Designing a nanobody against ribonuclease VapC

The target is ribonuclease VapC from Pseudomonadota: MIAVDTNILVRCLTLDDPAHVPAAKALLAHGDGVFVAKTVLLELEWVLRAAYKLSQPTIQSALEKLLGLPNLSVENPNHVAQALDGYSRGLDFADALHLAASPADEGLFSFDARFVSVAAAAGHLVRLAGSVPAAPGA

The starting nanobody, numbered sequentially rather than by an antibody scheme: EVQLVESGGGLVQAGGSLGLSCSASGLSVEDYAMGWYRQAPGKQREFVARIFGLDVTKYADTVKGRFTISRDNAKNTVYLQMNSLKPEDTAVYYCSSLVDLEDAYWGQGTLVTVSS

Here is the predicted structure of the unmutated complex.
Amino acid sequence: MIAVDTNILVRCLTLDDPAHVPAAKALLAHGDGVFVAKTVLLELEWVLRAAYKLSQPTIQSALEKLLGLPNLSVENPNHVAQALDGYSRGLDFADALHLAASPADEGLFSFDARFVSVAAAAGHLVRLAGSVPAAPGA
Amino acid sequence: EVQLVESGGGLVQAGGSLGLSCSASGLSVEDYAMGWYRQAPGKQREFVARIFGLDVTKYADTVKGRFTISRDNAKNTVYLQMNSLKPEDTAVYYCSSLVDLEDAYWGQGTLVTVSS
Repeated sequence: MIAVDTNILVRCLTLDDPAHVPAAKALLAHGDGVFVAKTVLLELEWVLRAAYKLSQPTIQSALEKLLGLPNLSVENPNHVAQALDGYSRGLDFADALHLAASPADEGLFSFDARFVSVAAAAGHLVRLAGSVPAAPGA
Repeated sequence: EVQLVESGGGLVQAGGSLGLSCSASGLSVEDYAMGWYRQAPGKQREFVARIFGLDVTKYADTVKGRFTISRDNAKNTVYLQMNSLKPEDTAVYYCSSLVDLEDAYWGQGTLVTVSS
């Protein structure tokens, strides 16, 4: 099993560097399997949005098609699946992935009220940090 | 030498459909981000659709749900299926192949006229 970095995936998806596209495609088609880390997926979404100016629905489609490749394995696939669902419901991809990777017992804290609201609508516990009660006995 | 040749343009009534083709030589369409642009008389050339790797697609808002970009790697050809055509879709349609931000290949265009 090999691993690929973000740039290999970017070449395969955007086709923006024809000199390197065939080599990147050959690695992505590696017969013994290809591993993609969660941090690579996180960076990939950011690159496609920030550098290539792709919209959220286009990036969603790109990530889903990439992860549908039969020879590709992703780190913590249940976390990635939850993150993609959250992304489709309006969460930033980074927020969705952080939430999916977080313990569920006390919840994830954030200053972002929109993150709290959208996550709650999707059935996930995110707490607004500014709502923590004062310590007793002060 | 890269050549892109569009075909399939013509006159069609509003509400109708038309399929455009772009035959490529000198490059493999599967290895390039292929796109369609259009230019109406007196207006700037505008983006219509693009197909990326793994058949990821992008559309201009004005054509979403009506137009479909696709490719046939065996024929080295890119297609634009245009449905529910409107008079404002009247334009010369250009096929493109992006190499980098400074060097995009272009076809000579095919005229589409949509009558009301």

All structures and binding outcomes here are computed predictions, not measurements.

1. Is the V56M variant worse at binding than the starting design, our first baseline? Result: Yes, it is predicted to be worse. In the binder's CDR2, Val56 rests against target Ala62, while methionine also reaches target Leu13, Leu48, Leu54 and Thr58. However, binder Leu54 loses target Leu69, and the backbone hydrogen bond to target Lys65 passes from binder Asp55 to Leu54. The longer side chain may be displacing the loop.

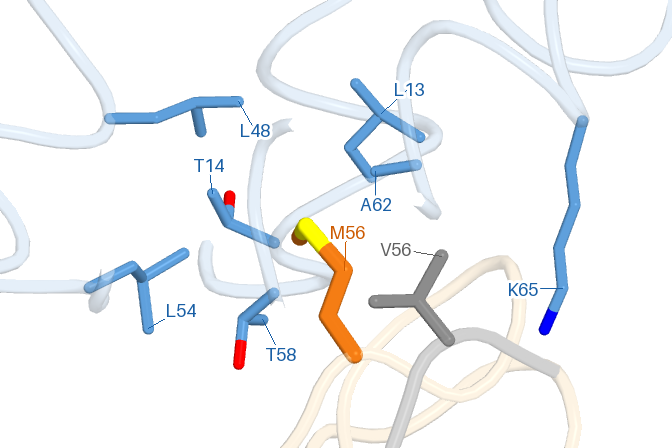
V56M near target Leu13, Leu48 and Ala62, with the old side chain gray, the new one orange and target residues blue. Here and below, any dashes link polar atoms that lie close in one sampled model; the text counts only contacts that most of the models share.

2. Does combining Y32D, A33T, F52Y and G53A favour or disfavour binding? Result: It strongly disfavours predicted binding. In the baseline, binder Tyr32 lies against target Pro18, Phe52 meets target Thr14 and Leu54, and Gly53 shares a backbone hydrogen bond with target Leu13. The variant cannot be placed reliably, and no single swap can be blamed.

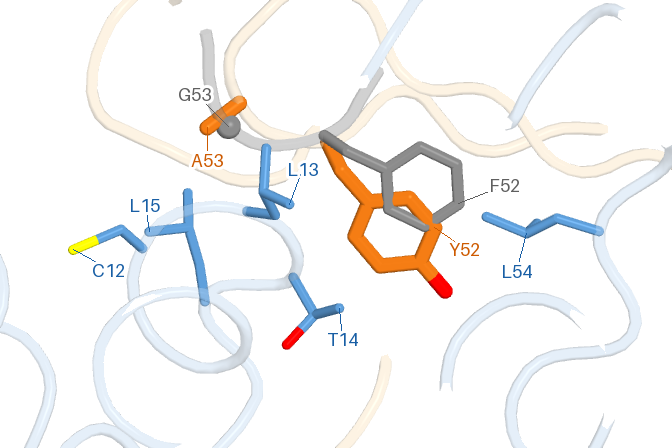
F52Y and G53A beside target Leu13, Thr14 and Leu54.

3. Do E30K, Y32I and A33T push affinity up or down? Result: Down, by prediction. Among these CDR1 residues, Lys30 keeps the backbone hydrogen bond to target Lys25, and Thr33 gains a bond to the backbone of target Thr14. But Ile32 gives up target Pro18, and CDR2 loses packing against target Thr14 and Leu69, which may outweigh the new bond.

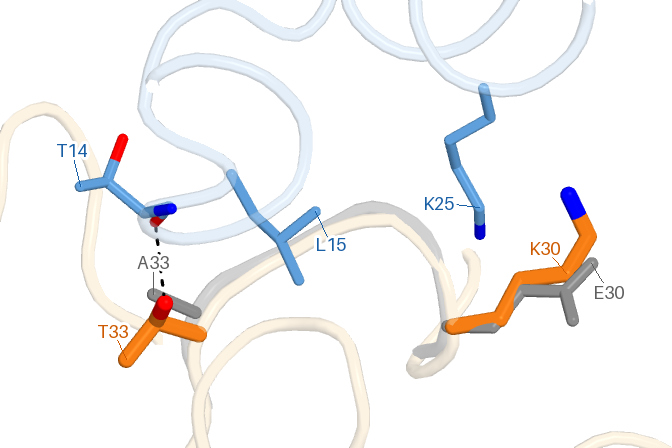
E30K and A33T with target Thr14, Leu15 and Lys25.

4. What do E30M, Y32T, F52K and L54I mean for target engagement? Result: Much weaker engagement is expected, and no dependable binding position emerges. In the baseline, binder Leu54 nestles among target Leu13, Lys65, Leu66 and Leu69. Reshaping it while replacing nearby Phe52 with a charged residue plausibly spoils a largely nonpolar fit.

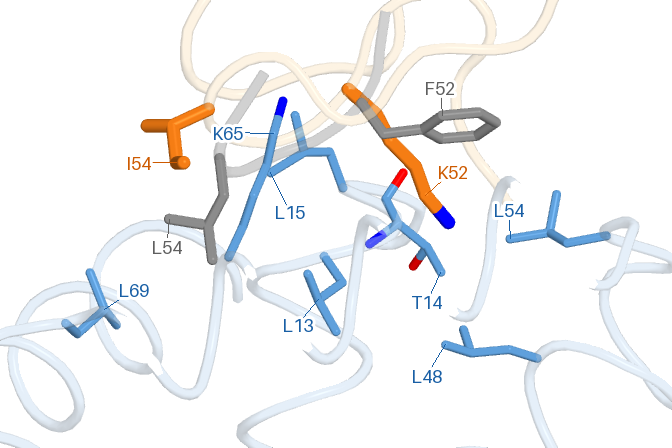
L54I and F52K overlaid on the earlier pose, near target Leu13, Leu54 and Leu69.

5. Is it true that D55K leaves binding unaffected? Result: No, predicted binding drops sharply. Binder Asp55 hydrogen-bonds to target Lys65 through its backbone, so its side chain might look free to change. Yet the variant has no trustworthy modelled position. One likely reason is that it puts a positive charge beside the target's lysine.

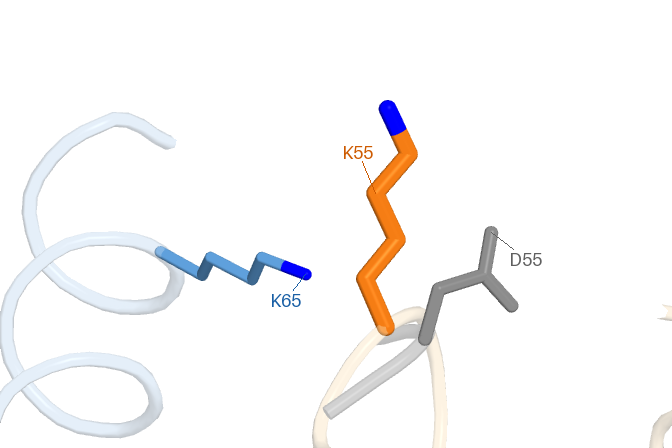
D55K overlaid on the earlier pose, beside target Lys65.

6. How does binding shift if the binder takes on F52R? Result: It is predicted to weaken greatly. The ring of binder Phe52 presses against target Thr14 and Leu54, whereas arginine only grazes them and their neighbours. This lone swap suggests that the site prefers an aromatic surface to a flexible, charged chain.

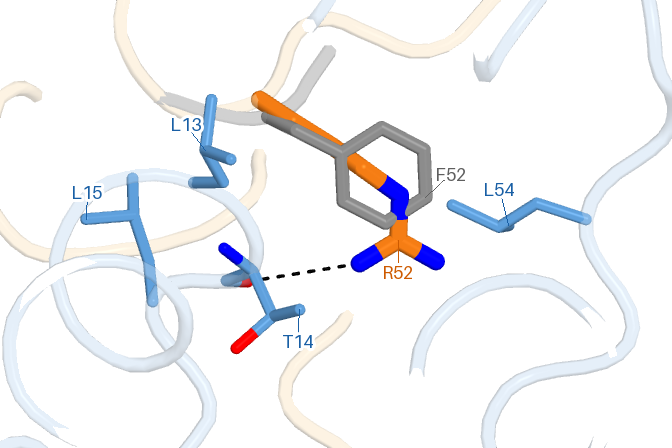
F52R among target Leu13, Thr14, Leu15 and Leu54.

7. Is the variant with F52L, G53I and L54V worse at binding than the baseline? Result: Yes, far worse in the prediction, with its placement left uncertain. Two packing side chains in CDR2 shrink, while the glycine bonded to target Leu13 becomes bulky and branched. Either lost packing or a crowded backbone could be responsible.

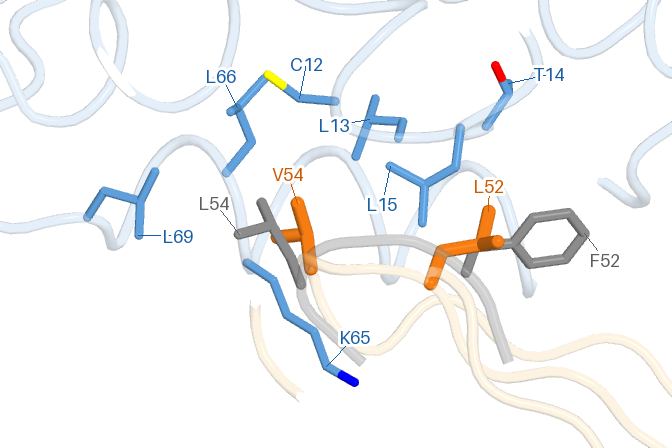
L54V and F52L near target Leu13, Thr14, Leu66 and Leu69.

8. Does combining Y32T, D100Y and L101M favour or disfavour binding? Result: It favours predicted binding. In CDR3, Asp100 and Leu101 have no lasting contact with the target. Tyr100 now pairs its backbone with that of target Asp16, and both hydrogen-bonds to and leans on target Asp17, while Met101 meets target Tyr52. Removing a negative charge near two aspartates may also help. These gains apparently outweigh Thr32's looser contact with target Pro18, and all three swaps enter the baseline.

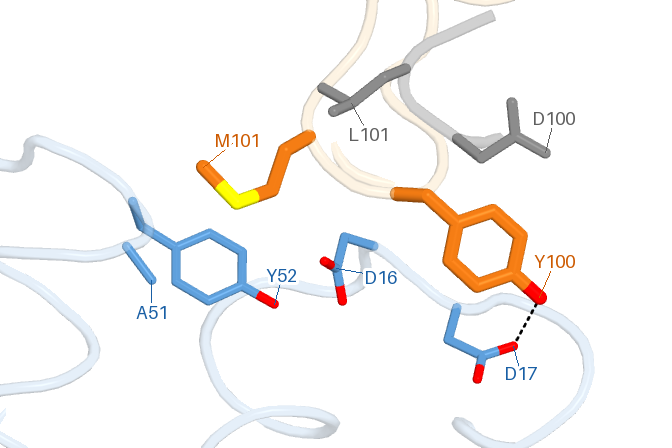
D100Y and L101M with target Asp16, Asp17, Ala51 and Tyr52.

9. Do L54G, V56I, L98I and Y100L push affinity up or down? Result: Far down, as computed, and the complex cannot be modelled with confidence. Glycine removes the binder side chain lying among target Leu13, Leu66 and Leu69, and Leu100 has no hydroxyl to offer target Asp17. Either loss could contribute.

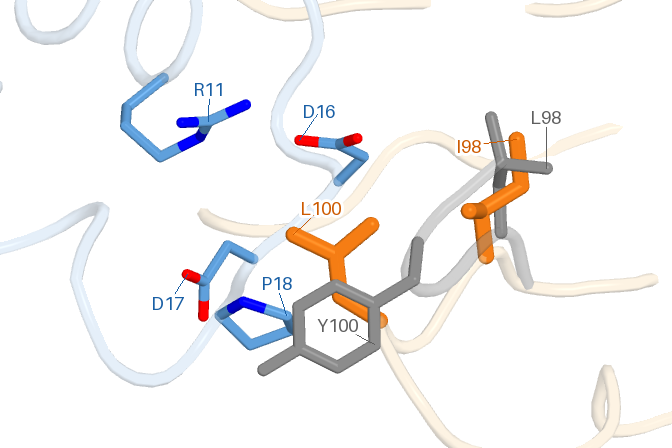
Y100L and L98I overlaid on the earlier pose, near target Asp16, Asp17 and Pro18.

10. What do F52Y, L54W, V99Y and E102R mean for target engagement? Result: Stronger engagement is expected. Binder Tyr52 keeps the phenylalanine's contacts and adds target Leu13. Trp54 retains target Leu13, Lys65 and Leu66, trades Leu69 for Cys12 and Leu28, and bonds to Lys65 through its backbone. Binder Tyr99 settles against target Pro18, which valine only brushes, while Arg102 finds no steady partner. Larger aromatics seem to cover this surface better, though the credit cannot be divided. All four swaps join the baseline.

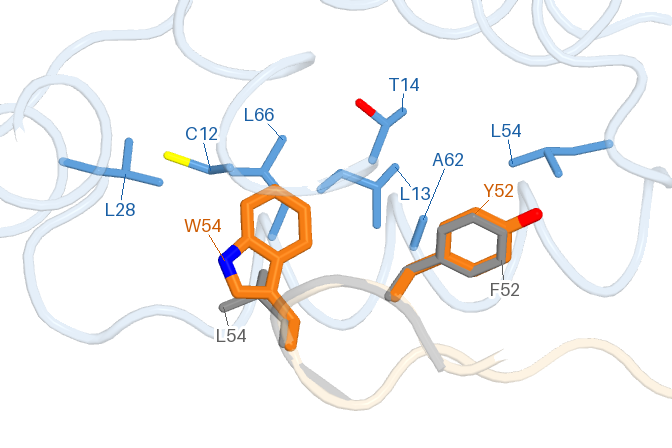
L54W and F52Y among target Cys12, Leu13, Thr14, Leu28 and Leu66.

11. Is it true that K58E leaves binding unaffected? Result: No, predicted binding rises. Lys58 in CDR2 only skims target Lys53, Leu54 and Thr58. Glutamate hydrogen-bonds to the backbone of target Ser55 and rests against target Thr58. Unlike lysine, its side chain can accept a bond from a backbone amide, and it probably sits more comfortably near target Lys53. The swap is carried forward.

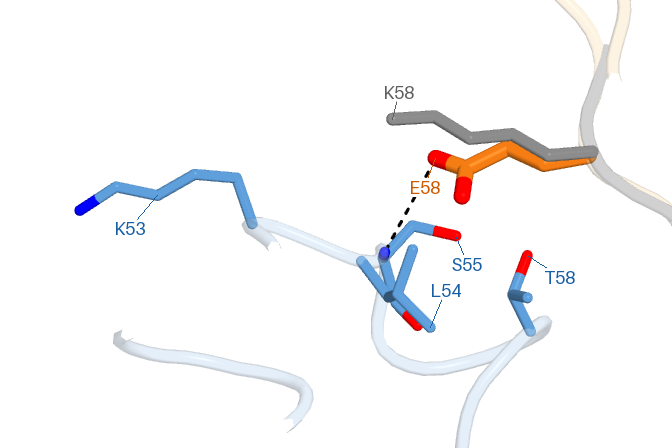
K58E beside target Lys53, Leu54, Ser55 and Thr58.

12. How does binding shift if the binder takes on D31I, Y52D, G53L and L98H? Result: It is predicted to weaken greatly, and no reliable arrangement is found. The swaps remove the charge that binder Asp31 pairs with target Lys25, along with the ring covering target Leu13, Thr14 and Leu54. Added bulk at binder position 53 may compound these losses.

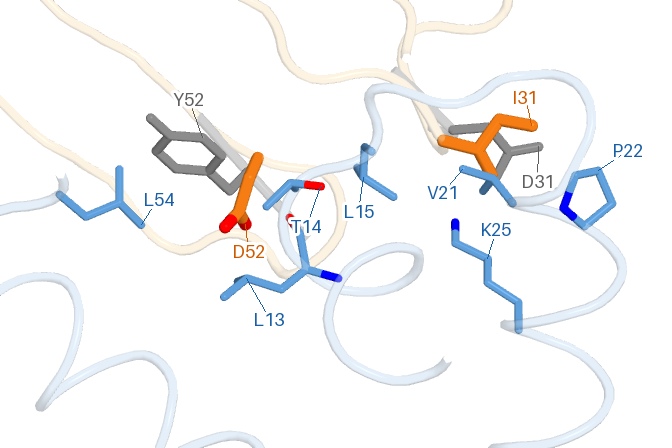
Y52D and D31I overlaid on the earlier pose, near target Leu13, Val21, Lys25 and Leu54.

13. Is the variant with T32S, G53Y, D55S and V56I worse at binding than the baseline? Result: Yes, it is computed to be far worse. Binder Tyr53 keeps the backbone bond to target Leu13 and adds packing against target Cys12, Leu13, Leu15 and Lys25. Meanwhile, binder Tyr52 and Ile56 lose target Leu13, Trp54 loses target Cys12, and Ser55 lacks the bond to target Lys65. The new ring may displace its neighbours, but the contacts do not clearly explain so large a drop.

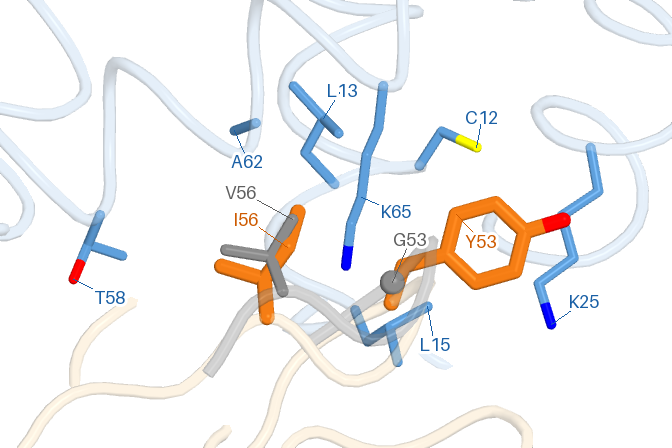
V56I and G53Y near target Leu13, Lys25, Ala62 and Lys65.

14. Does combining D31W, E58T, L98K and Y100R favour or disfavour binding? Result: It disfavours predicted binding. Binder Trp31 spreads over target Val21, Pro22 and Lys25, Glu30 takes over the salt bridge to that lysine, and Arg100 forms one with target Asp17. However, binder Thr58 lacks the bond to target Ser55, and both Lys98 and Met101 let go of target Asp16. The new charge pairs apparently fail to compensate.

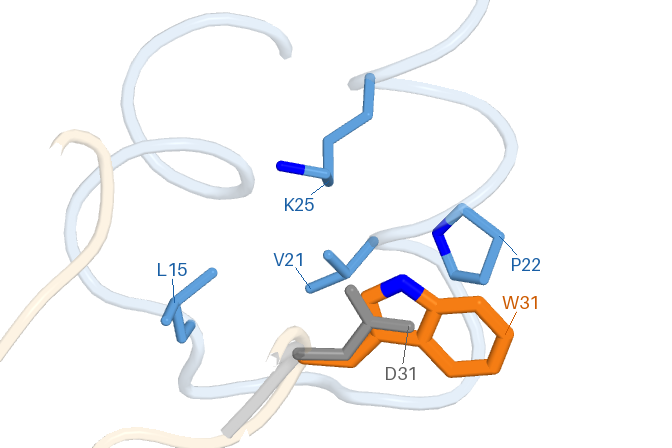
D31W beside target Val21, Pro22 and Lys25.

15. Do D31R, Y52V, L98D and Y100E push affinity up or down? Result: Steeply down, by prediction. Binder Arg31 cannot pair with target Lys25, although Glu30 steps in, and Val52 holds only target Leu13. Binder Asp98 and Glu100 both lose steady contact, plausibly repelled by target Asp16 and Asp17.

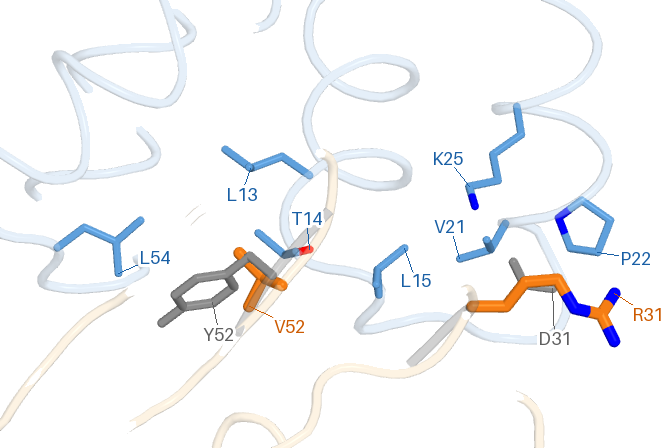
Y52V and D31R with target Leu13, Thr14, Val21 and Lys25.

16. What do D31Y, Y52F, W54Y and T57Y mean for target engagement? Result: Much weaker engagement is expected. Binder Tyr31 trades the salt bridge with target Lys25 for packing, and Tyr57 hardly reaches the target. Binder positions 52, 54 and 56 all stop pressing on target Leu13. Aromatic character alone seems insufficient, with the exact fit of each ring likely to matter.

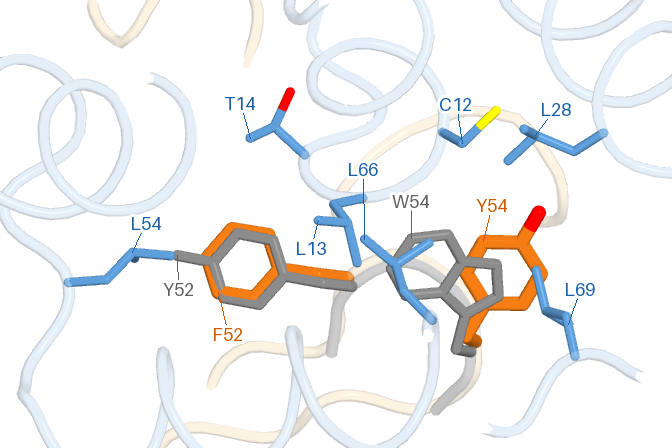
W54Y and Y52F among target Cys12, Leu13, Leu28 and Leu66.

17. Is it true that W54N, T57D and Y100E leave binding unaffected? Result: No, predicted binding falls sharply, and the variant's position is unresolved. Small, polar asparagine is probably a poor substitute for tryptophan among the target's leucines. Binder Glu100 may also be unwelcome beside target Asp16 and Asp17.

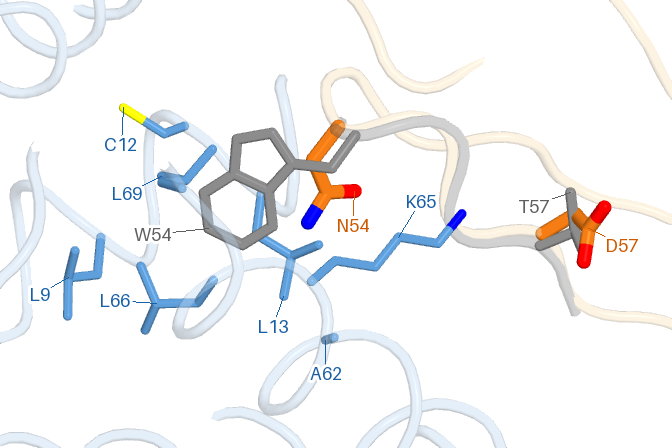
W54N and T57D overlaid on the earlier pose, near target Leu13, Lys65 and Leu66.

18. How does binding shift if the binder takes on A33G, V56D and Y100D? Result: It is predicted to weaken. Binder Asp56 gains a hydrogen bond to target Ser61 and a salt bridge with target Lys65, but loses target Leu13, as does binder Tyr52. Gly33 and Asp100 keep their backbone bonds while giving up contact with target Asp17 and packing against target Leu15. The added polar contacts seem not to repay what is lost.

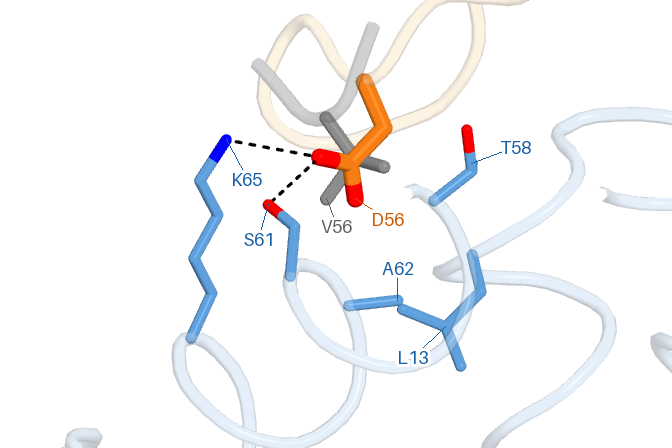
V56D beside target Leu13, Ser61, Ala62 and Lys65.

The best design is variant 11, which carries Y32T, F52Y, L54W, K58E, V99Y, D100Y, L101M and E102R. It is predicted to bind far better than the start, with a confidently modelled interface.

Its sequence: EVQLVESGGGLVQAGGSLGLSCSASGLSVEDTAMGWYRQAPGKQREFVARIYGWDVTEYADTVKGRFTISRDNAKNTVYLQMNSLKPEDTAVYYCSSLYYMRDAYWGQGTLVTVSS

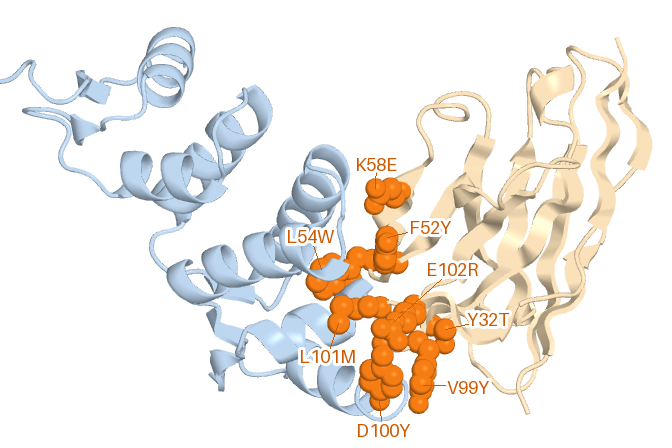
The final complex, with the target pale blue, the binder pale orange and side chains that differ from the start as orange spheres.

What does VapC want from a binder? The predictions favour a CDR2 fitted closely around target Leu13: an aromatic Tyr52, a small Gly53 making a backbone bond, a broad Trp54 reaching target Cys12, Leu28 and Leu66, and a compact Val56. Around this core they favour acidic binder residues, with Asp55 beside target Lys65, Glu58 at the backbone of target Ser55, and CDR1's Asp31 paired with target Lys25. Binder Ala33 adds packing and a backbone bond at target Leu15. In CDR3, they favour sizeable uncharged side chains, with Leu98, Tyr99 and Tyr100 along target Asp16 to Pro18, and Met101 against target Ala51 and Tyr52.

Single swaps give the clearest warnings, arguing against arginine at binder position 52, lysine at 55 or 58, and methionine at 56. Combined swaps suggest, less firmly, avoiding bulk at 53, small side chains at 54, and negative charge at 98 or 100. Throughout, the predictions favour new contacts that leave the packing around target Leu13 and the backbone bonds to target Asp16 intact.